# Antibody Fv edits against a RelE/ParE family toxin

The target is a RelE/ParE family toxin from a type II toxin-antitoxin system of Flavobacteriaceae.

Target sequence: MSNDRYSIFWTSIAKQSYVNELDFIKYKWNLKEVEKFMHMVEHQLSLLSNNVLQGRLSVKTGIYKLMISKQTSLFYVYRKDKKQIDLLLFWNNSKNPKALKNLLSKFKS

Starting Fv: VH: QVQLQESGPGLVKPSQTLSLTCSFSGFSLSSSLFRVGWIRQPSGKGLEWLAHIHSNDQKNYNPSLKSRLTISKDTSKNQVSLKITSVTAADTAVYFCARIRVGLQAFDSWGQGTLVTVSS VL: DIQMTQSTSSLSASVGDRVTITCRASQSIVVYPNWYQQKPGKAVKLLIYWTSYLHSGVPSRFSGSGSGTDYTLTISSLQQEDFATYFCQQDDDYPSTFGQGTKLEIK

This is the structural model for those sequences.
Amino acid sequence: MSNDRYSIFWTSIAKQSYVNELDFIKYKWNLKEVEKFMHMVEHQLSLLSNNVLQGRLSVKTGIYKLMISKQTSLFYVYRKDKKQIDLLLFWNNSKNPKALKNLLSKFKS
Amino acid sequence: QVQLQESGPGLVKPSQTLSLTCSFSGFSLSSSLFRVGWIRQPSGKGLEWLAHIHSNDQKNYNPSLKSRLTISKDTSKNQVSLKITSVTAADTAVYFCARIRVGLQAFDSWGQGTLVTVSS
Amino acid sequence: DIQMTQSTSSLSASVGDRVTITCRASQSIVVYPNWYQQKPGKAVKLLIYWTSYLHSGVPSRFSGSGSGTDYTLTISSLQQEDFATYFCQQDDDYPSTFGQGTKLEIK
């Protein structure tokens, strides 16, 4: 059997930004849409964890980007020494791209 | 429907190893969406997280107990086991296993618990 | 390690009362706490995750709020089945820790 499963690790910024996305959806829509988004995210994380799905790699930074929905992108990296995926940021695609660049620079080694 | 059930020895003598098994149904550790963990509660006291294990065998232990704890899984049997070495009266507690939903980062389903008494 | 403190170990209240249970973190937390309900002889139930989100099937009389270090669980109109012990939990920073619990008793 392939042993390519990766555990999911939530960085503090990923946790905060995910809840910010949930709060945005709750404000704009309702709790039913929050639940749909959460199930979509969980499904995508399962596919990432099992190497069924992979985001787009920025070779320069080593950071992967996955479009979760039209509104939200997930940024993450692999920690292959730990068989782990570190979730870095859930980004609202309507926000300023310069702010995105600044946030992602904090994860560079 | 998600169910978890703990089994253990009931009574353990001091200095021995306490072994616990969690049997569960309604989900699988072949899925990367879940972890299974152990929490204990001494009589009349609060909850203490002990350990959890992921489908890829990544393990995490409470640092205060790490040297005495071993968690393992048998994915095909839907079982997770915990061993606690060198037990004392302080290890007398109700032991719970619970599922962690990775996307929720919460213990979203618990067993009913099993009492373990360390006789002195 | 982040310690979670529930300074009140027990509260007495009557059916219909509004009840507030507090939880303080030893350092600022962002996403947590989660809140759990425990009744004797029964499996522990998740009530609220990430400060304020109700878990599926939890009655709307339960709510959570707070920020920084200070967090609350509120029951807006206490029901007979709500007499239980309530725990807060954080996992904003490893290791995961629980409060000591607040037992809600009949007055």

The site spans a loop and strand from Arg5 to Trp10, helical faces from Ser12 to Asn50, and a patch around Lys83 and Gln84. Binder residues are marked HC (heavy chain) or LC (light chain), and unmarked residues are the target's. Numbering is sequential along each chain. All structures and changes in binding here are computed, not measured.

Each trial edits the template, the best design so far. Edits are carried forward only where stated.

## Trial 1

With HC glycine 103 to tryptophan, HC leucine 104 to tyrosine and HC glutamine 105 to aspartate in place, predicted binding is far worse than the template's. HC Gln105 originally rests against Trp10 and Lys15. The variant cannot be placed reliably, so contacts cannot explain the loss.

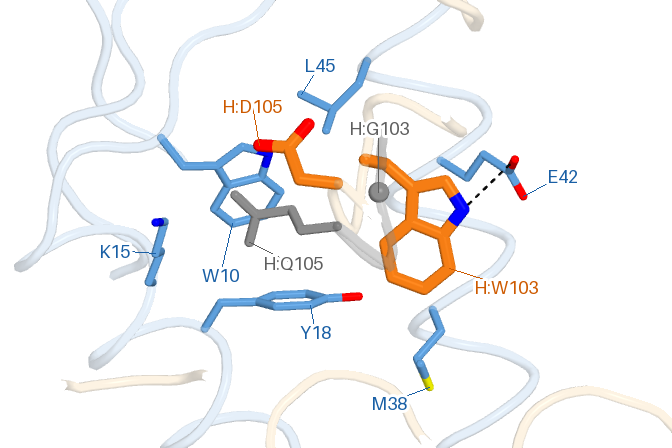
HC glycine 103 to tryptophan and HC glutamine 105 to aspartate near Trp10 and Lys15, with old side chains gray, new ones orange and target residues blue. In every panel, a dashed line is a polar contact in that particular model; the discussion ignores those that don't recur across predictions.

## Trial 2

Incorporating LC valine 30 to leucine, LC valine 31 to methionine and LC aspartate 91 to alanine is predicted to reduce affinity sharply. The valines cover Lys15, Gln16 and Val19, and the aspartate's backbone hydrogen-bonds to Lys15. No dependable model shows what replaces these contacts.

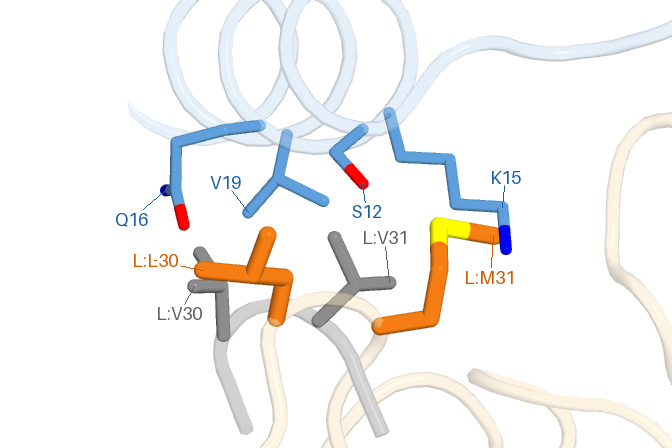
LC valine 30 to leucine and LC valine 31 to methionine near Gln16 and Val19.

## Trial 3

For HC serine 32 to leucine, HC serine 55 to glutamine and LC aspartate 92 to tryptophan, the computed result is a large loss. The new side chains lie against Ser49, Arg5, Ser12 and Lys15, but hydrogen bonds from HC 32 to Ser49 and HC Gln58 to Gln84 disappear. Bulk may be a poor substitute on this polar surface.

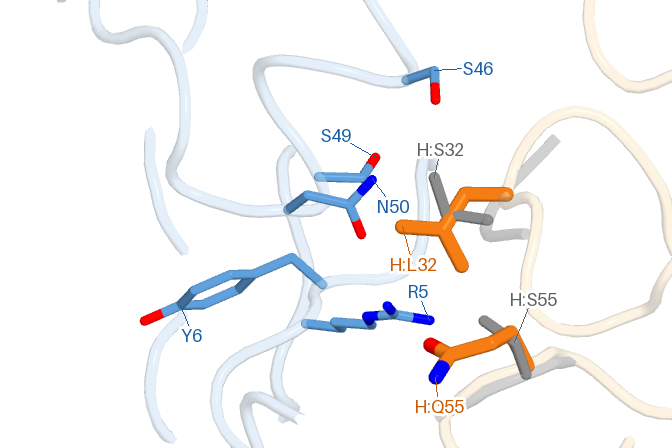
HC serine 32 to leucine and HC serine 55 to glutamine near Ser49 and Arg5.

## Trial 4

With HC serine 30 to glycine and HC asparagine 56 to serine, the target is predicted to be engaged less well. Glycine keeps the backbone bond to Arg5. Serine, perhaps too short, loses the asparagine's bonds to the Arg5 and Lys83 backbones.

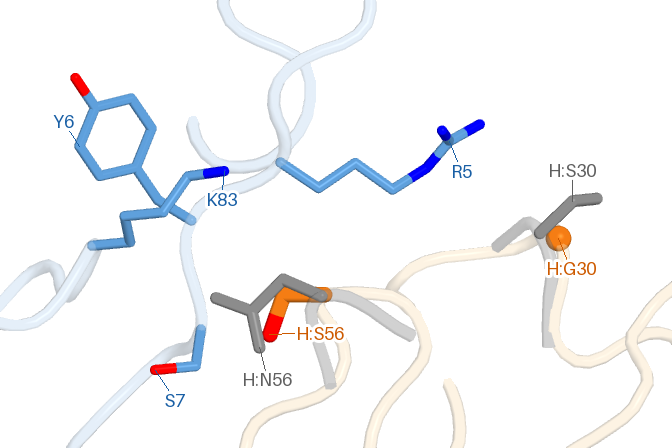
HC serine 30 to glycine and HC asparagine 56 to serine near Arg5 and Lys83.

## Trial 5

Incorporating HC glycine 103 to leucine and HC leucine 104 to isoleucine is expected to boost affinity. Where glycine only grazes the target, HC Leu103 nestles against Tyr18, Met38, Val41 and Glu42, while HC 104 stays peripheral. Filling this largely hydrophobic patch plausibly helps, though neither edit is tested alone. Both enter the template.

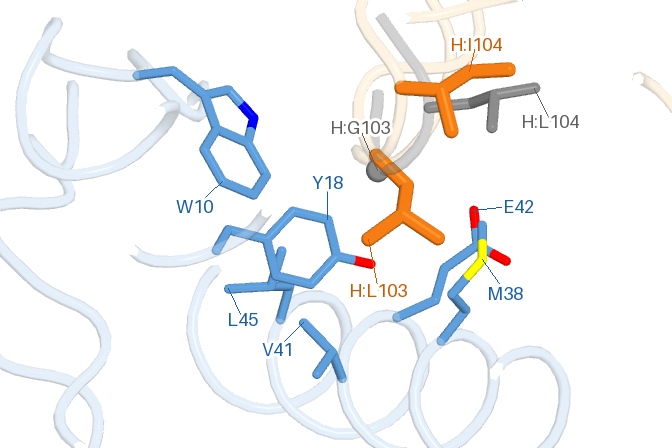
HC glycine 103 to leucine and HC leucine 104 to isoleucine near Tyr18, Met38 and Val41.

## Trial 6

For HC serine 32 to glutamine with LC tyrosine 53 to isoleucine, the predicted result is a large loss. The original hydroxyls hydrogen-bond to Ser49 and Asp23, respectively. The variant's placement is uncertain, leaving the cause open.

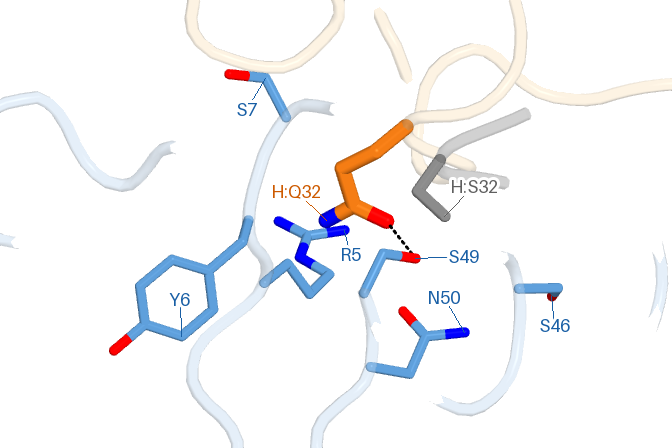
HC serine 32 to glutamine near Ser46 and Ser49.

## Trial 7

With LC tyrosine 32 to serine, LC proline 33 to leucine and LC aspartate 93 to asparagine, predicted binding improves. Serine gives up most of the tyrosine's contact with Lys15, and the other two positions make no lasting contact before or after.

The benefit may come from reshaped loops: LC Val30 now meets Ser12, LC Trp50 meets Lys15, and LC Tyr53 bonds to the Leu22 backbone. All three edits enter the template.

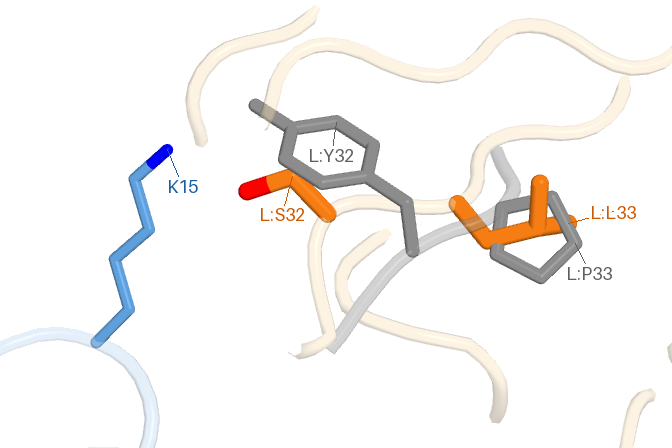
LC tyrosine 32 to serine and LC proline 33 to leucine, shown with Lys15.

## Trial 8

Incorporating HC arginine 35 to glycine, HC leucine 103 to isoleucine and LC valine 31 to isoleucine greatly reduces modelled affinity. HC 103 trades Met38 for Trp10 and Tyr18, while LC 31 keeps its partners. The arginine only brushes the target but may support its neighbors, since HC His54 leaves Ser7 and HC Asn56 loses its Arg5 bond.

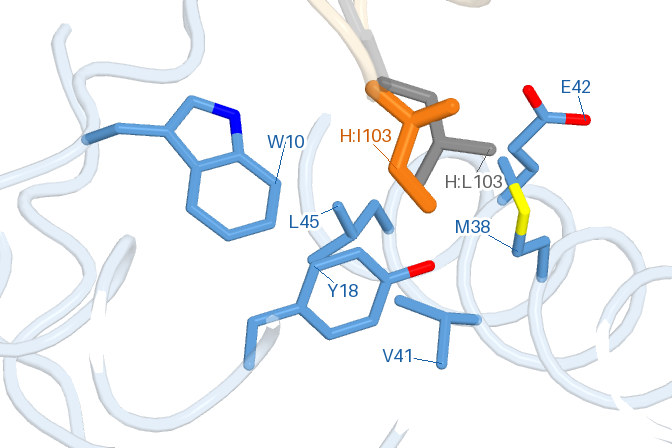
HC leucine 103 to isoleucine near Trp10, Tyr18 and Met38.

## Trial 9

For HC isoleucine 104 to leucine, LC tyrosine 53 to phenylalanine and LC aspartate 91 to phenylalanine, the computed result is a loss. LC Phe53 still covers Leu22 and Val34 but lacks the hydroxyl that bonds to Leu22 and Asp23. LC 91 loses its Lys15 bond, and HC Leu104 takes over Met38 from HC Leu103.

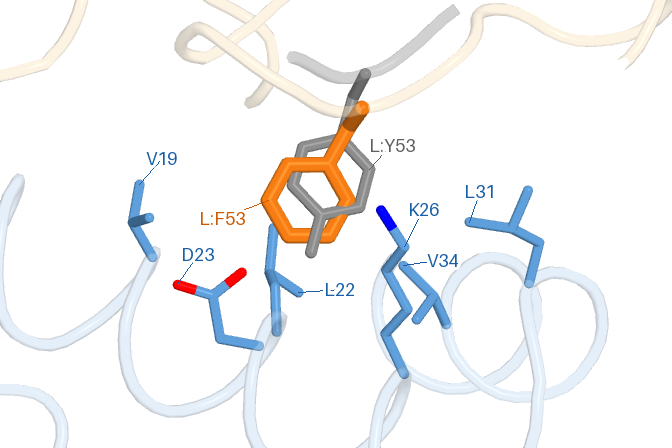
LC tyrosine 53 to phenylalanine near Leu22, Asp23 and Val34.

## Trial 10

With HC isoleucine 104 to leucine and LC leucine 33 to proline, predicted binding is far worse. Neither position has much direct contact, yet LC Val30 leaves Ser12, and LC Trp50 and LC Asp92 release Lys15. This partly reverses trial 7, suggesting that proline constrains the loop unfavorably, although its effect is not isolated.

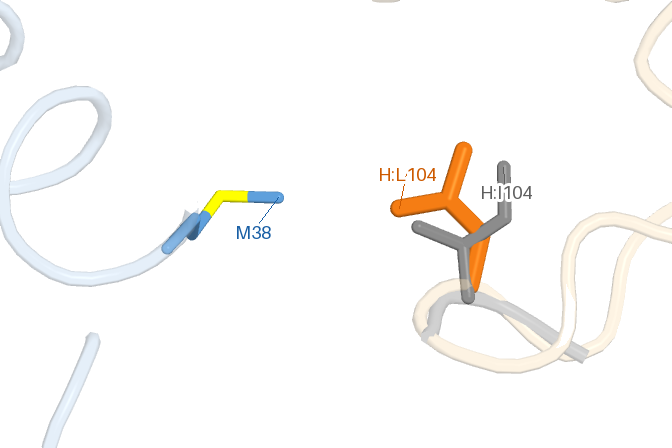
HC isoleucine 104 to leucine near Met38.

## Trial 11

Incorporating HC arginine 35 to glycine and LC aspartate 91 to glycine is expected to cut affinity severely. LC 91 loses its Lys15 bond, HC His54 leaves Ser7, and HC Asn56 loses both bonds to the target backbone. The glycines may loosen the surrounding loops.

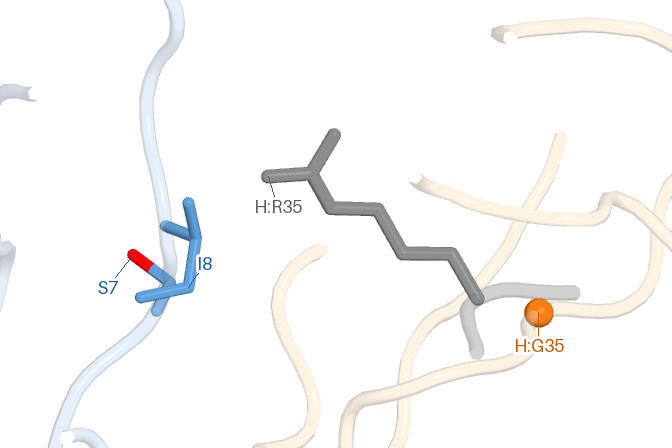
HC arginine 35 to glycine near Ser7 and Ile8.

## Trial 12

For LC valine 31 to asparagine, LC tyrosine 53 to glutamine and LC aspartate 91 to tryptophan, the predicted result is a large loss. Polar asparagine abandons the valine's packing against Lys15 and Val19. Glutamine retains Leu22 but none of the tyrosine's hydrogen bonds, and tryptophan merely skims Lys15.

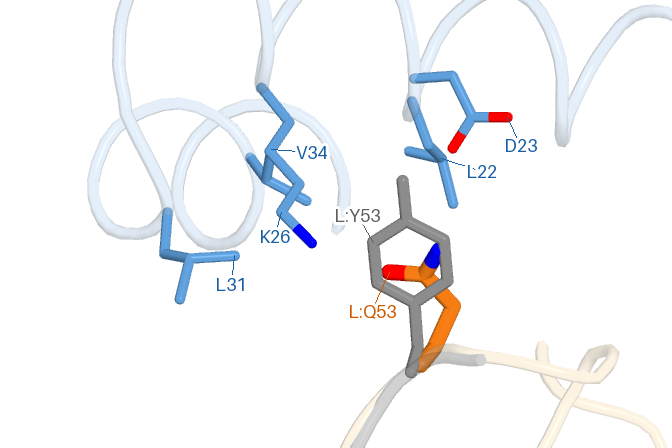
LC tyrosine 53 to glutamine near Leu22 and Asp23.

## Trial 13

With HC leucine 33 to glutamine, HC arginine 35 to leucine and HC asparagine 56 to histidine, modelled binding is much weaker. HC 33 keeps Glu42 and Ser46. Histidine leans on Arg5 and Ser7 without the asparagine's hydrogen bonds, and bonds to Gln84 and Trp10 also vanish, suggesting a disrupted polar network along the strands.

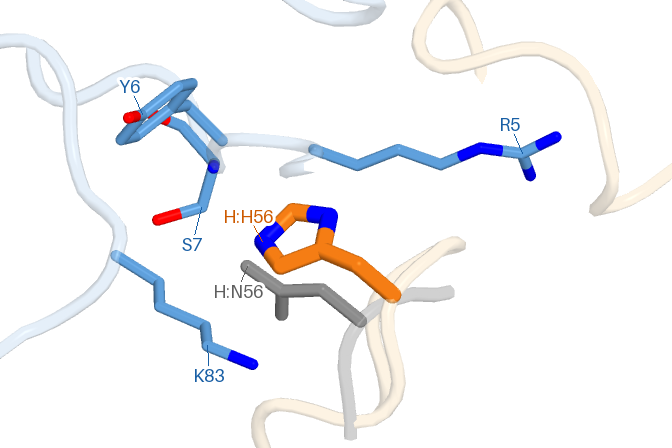
HC asparagine 56 to histidine near Arg5, Ser7 and Lys83.

## Trial 14

Incorporating LC tyrosine 53 to glutamate and LC aspartate 91 to proline is predicted to lower affinity greatly. Glutamate gains a salt bridge to Lys26 but replaces hydrogen bonds to Asp23 with likely charge repulsion. Proline gives up the Lys15 bond.

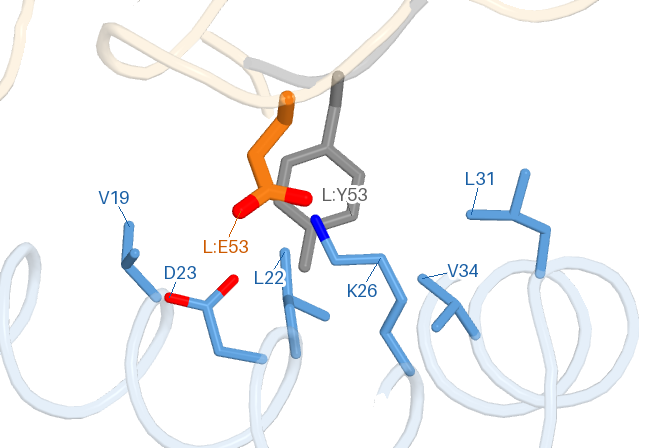
LC tyrosine 53 to glutamate near Asp23 and Lys26.

## Trial 15

For LC tryptophan 50 to methionine, LC tyrosine 53 to lysine and LC aspartate 91 to glutamine, the computed result is rough parity with the template, which stays unchanged. Methionine retains Tyr18 and Val19, lysine lies along Leu22 and forms a salt bridge with Asp23, and glutamine preserves the backbone bond to Lys15. These contacts, with new HC bonds to Asp4, may offset those lost.

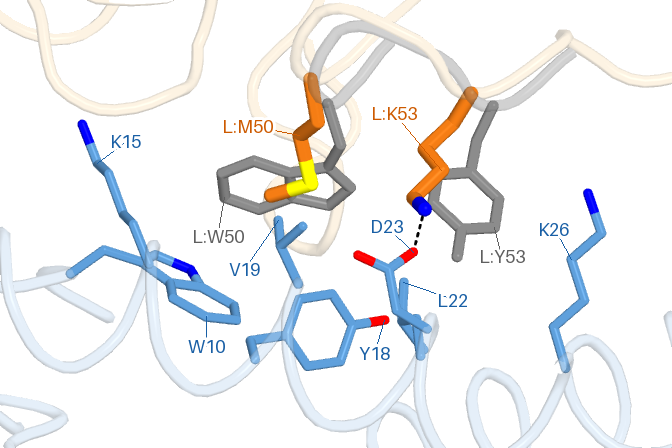
LC tryptophan 50 to methionine and LC tyrosine 53 to lysine near Tyr18 and Asp23.

## Trial 16

With HC serine 31 to threonine and LC tyrosine 53 to leucine, predicted binding is far worse. Threonine adds only a glancing contact with Arg5. Leucine keeps Leu22 but cannot hydrogen-bond to Asp23, a likely cost, and LC contacts with Val19 and Met38 also thin out.

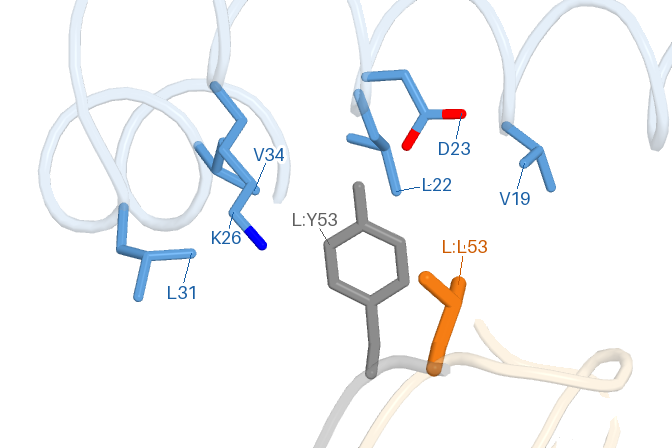
LC tyrosine 53 to leucine near Val19, Leu22 and Asp23.

## Trial 17

Incorporating HC valine 102 to tyrosine and LC tryptophan 50 to tyrosine sharply reduces expected affinity. HC 102 now bonds to Trp10 through its side chain instead of its backbone, and LC 50 trades Trp10 and Lys15 for Leu22. Contacts with Ser7 and Arg5 are also lost, perhaps because the added ring displaces the heavy chain.

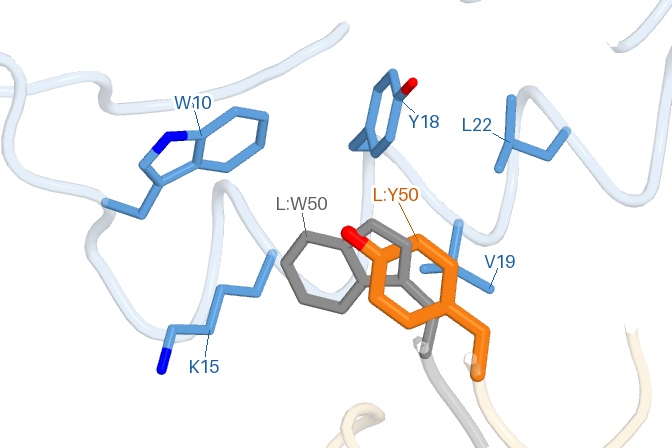
LC tryptophan 50 to tyrosine near Trp10, Lys15 and Leu22.

## Trial 18

For HC leucine 33 to glycine, HC valine 102 to serine and LC tyrosine 53 to leucine, the predicted result is a large loss. The smaller side chains surrender packing against Glu42, Ser46 and Ile8, along with bonds to Trp10 and Asp23. HC Leu103 also slips off Met38 and Val41.

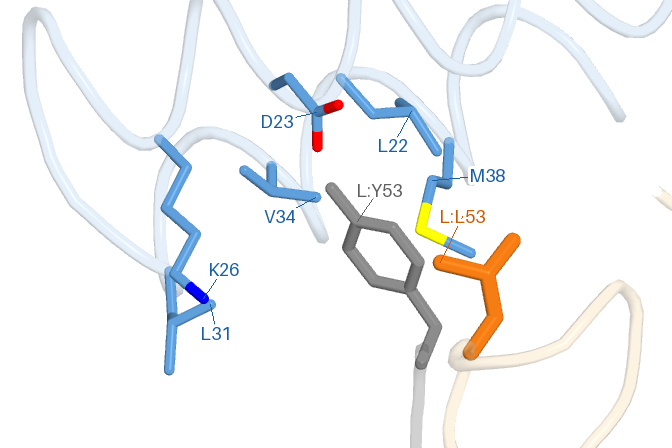
LC tyrosine 53 to leucine near Leu22, Asp23 and Val34.

## Final design

The best design comes from trial 7 and is predicted to bind far better than the start. It carries HC Leu103, HC Ile104, LC Ser32, LC Leu33 and LC Asn93.

Final Fv: VH: QVQLQESGPGLVKPSQTLSLTCSFSGFSLSSSLFRVGWIRQPSGKGLEWLAHIHSNDQKNYNPSLKSRLTISKDTSKNQVSLKITSVTAADTAVYFCARIRVLIQAFDSWGQGTLVTVSS VL: DIQMTQSTSSLSASVGDRVTITCRASQSIVVSLNWYQQKPGKAVKLLIYWTSYLHSGVPSRFSGSGSGTDYTLTISSLQQEDFATYFCQQDDNYPSTFGQGTKLEIK

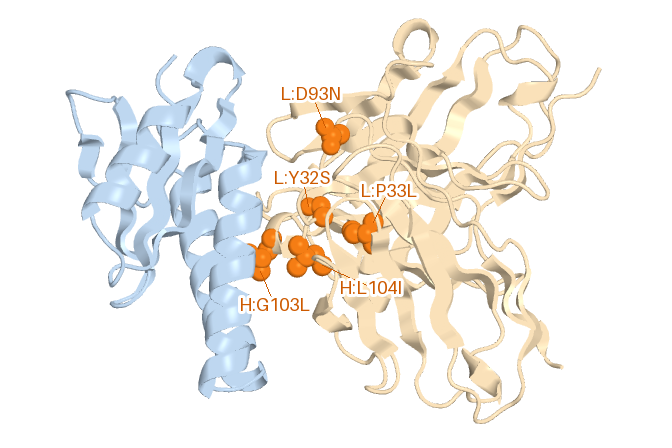
The final complex, with the target pale blue, the binder pale orange and side chains that differ from the start as orange spheres.

## What the target wants

Every trial combines edits, so preferences at single positions are inferences. On the helices, the predictions favor hydrophobic packing: HC Leu103 against Met38 and Val41, HC Leu33 against Glu42 and Ser46, and LC Val31 and LC Trp50 around Val19. At LC 53 they favor a side chain that both covers Leu22 and bonds to Asp23, as tyrosine and lysine do. Charged target residues find partners: Glu42 in HC Arg101, and Lys15 in LC Asp92 and the LC 91 backbone.

Along the strands and adjoining loop, the predictions favor hydrogen bonds from HC Asn56, HC Gln58 and the HC Val102 backbone, with a small polar HC Ser32 facing nearby Ser49. They disfavor trading these bonds for bulk, putting an acidic or purely nonpolar residue at LC 53, and disturbing the apparent supports HC Arg35 and LC Leu33.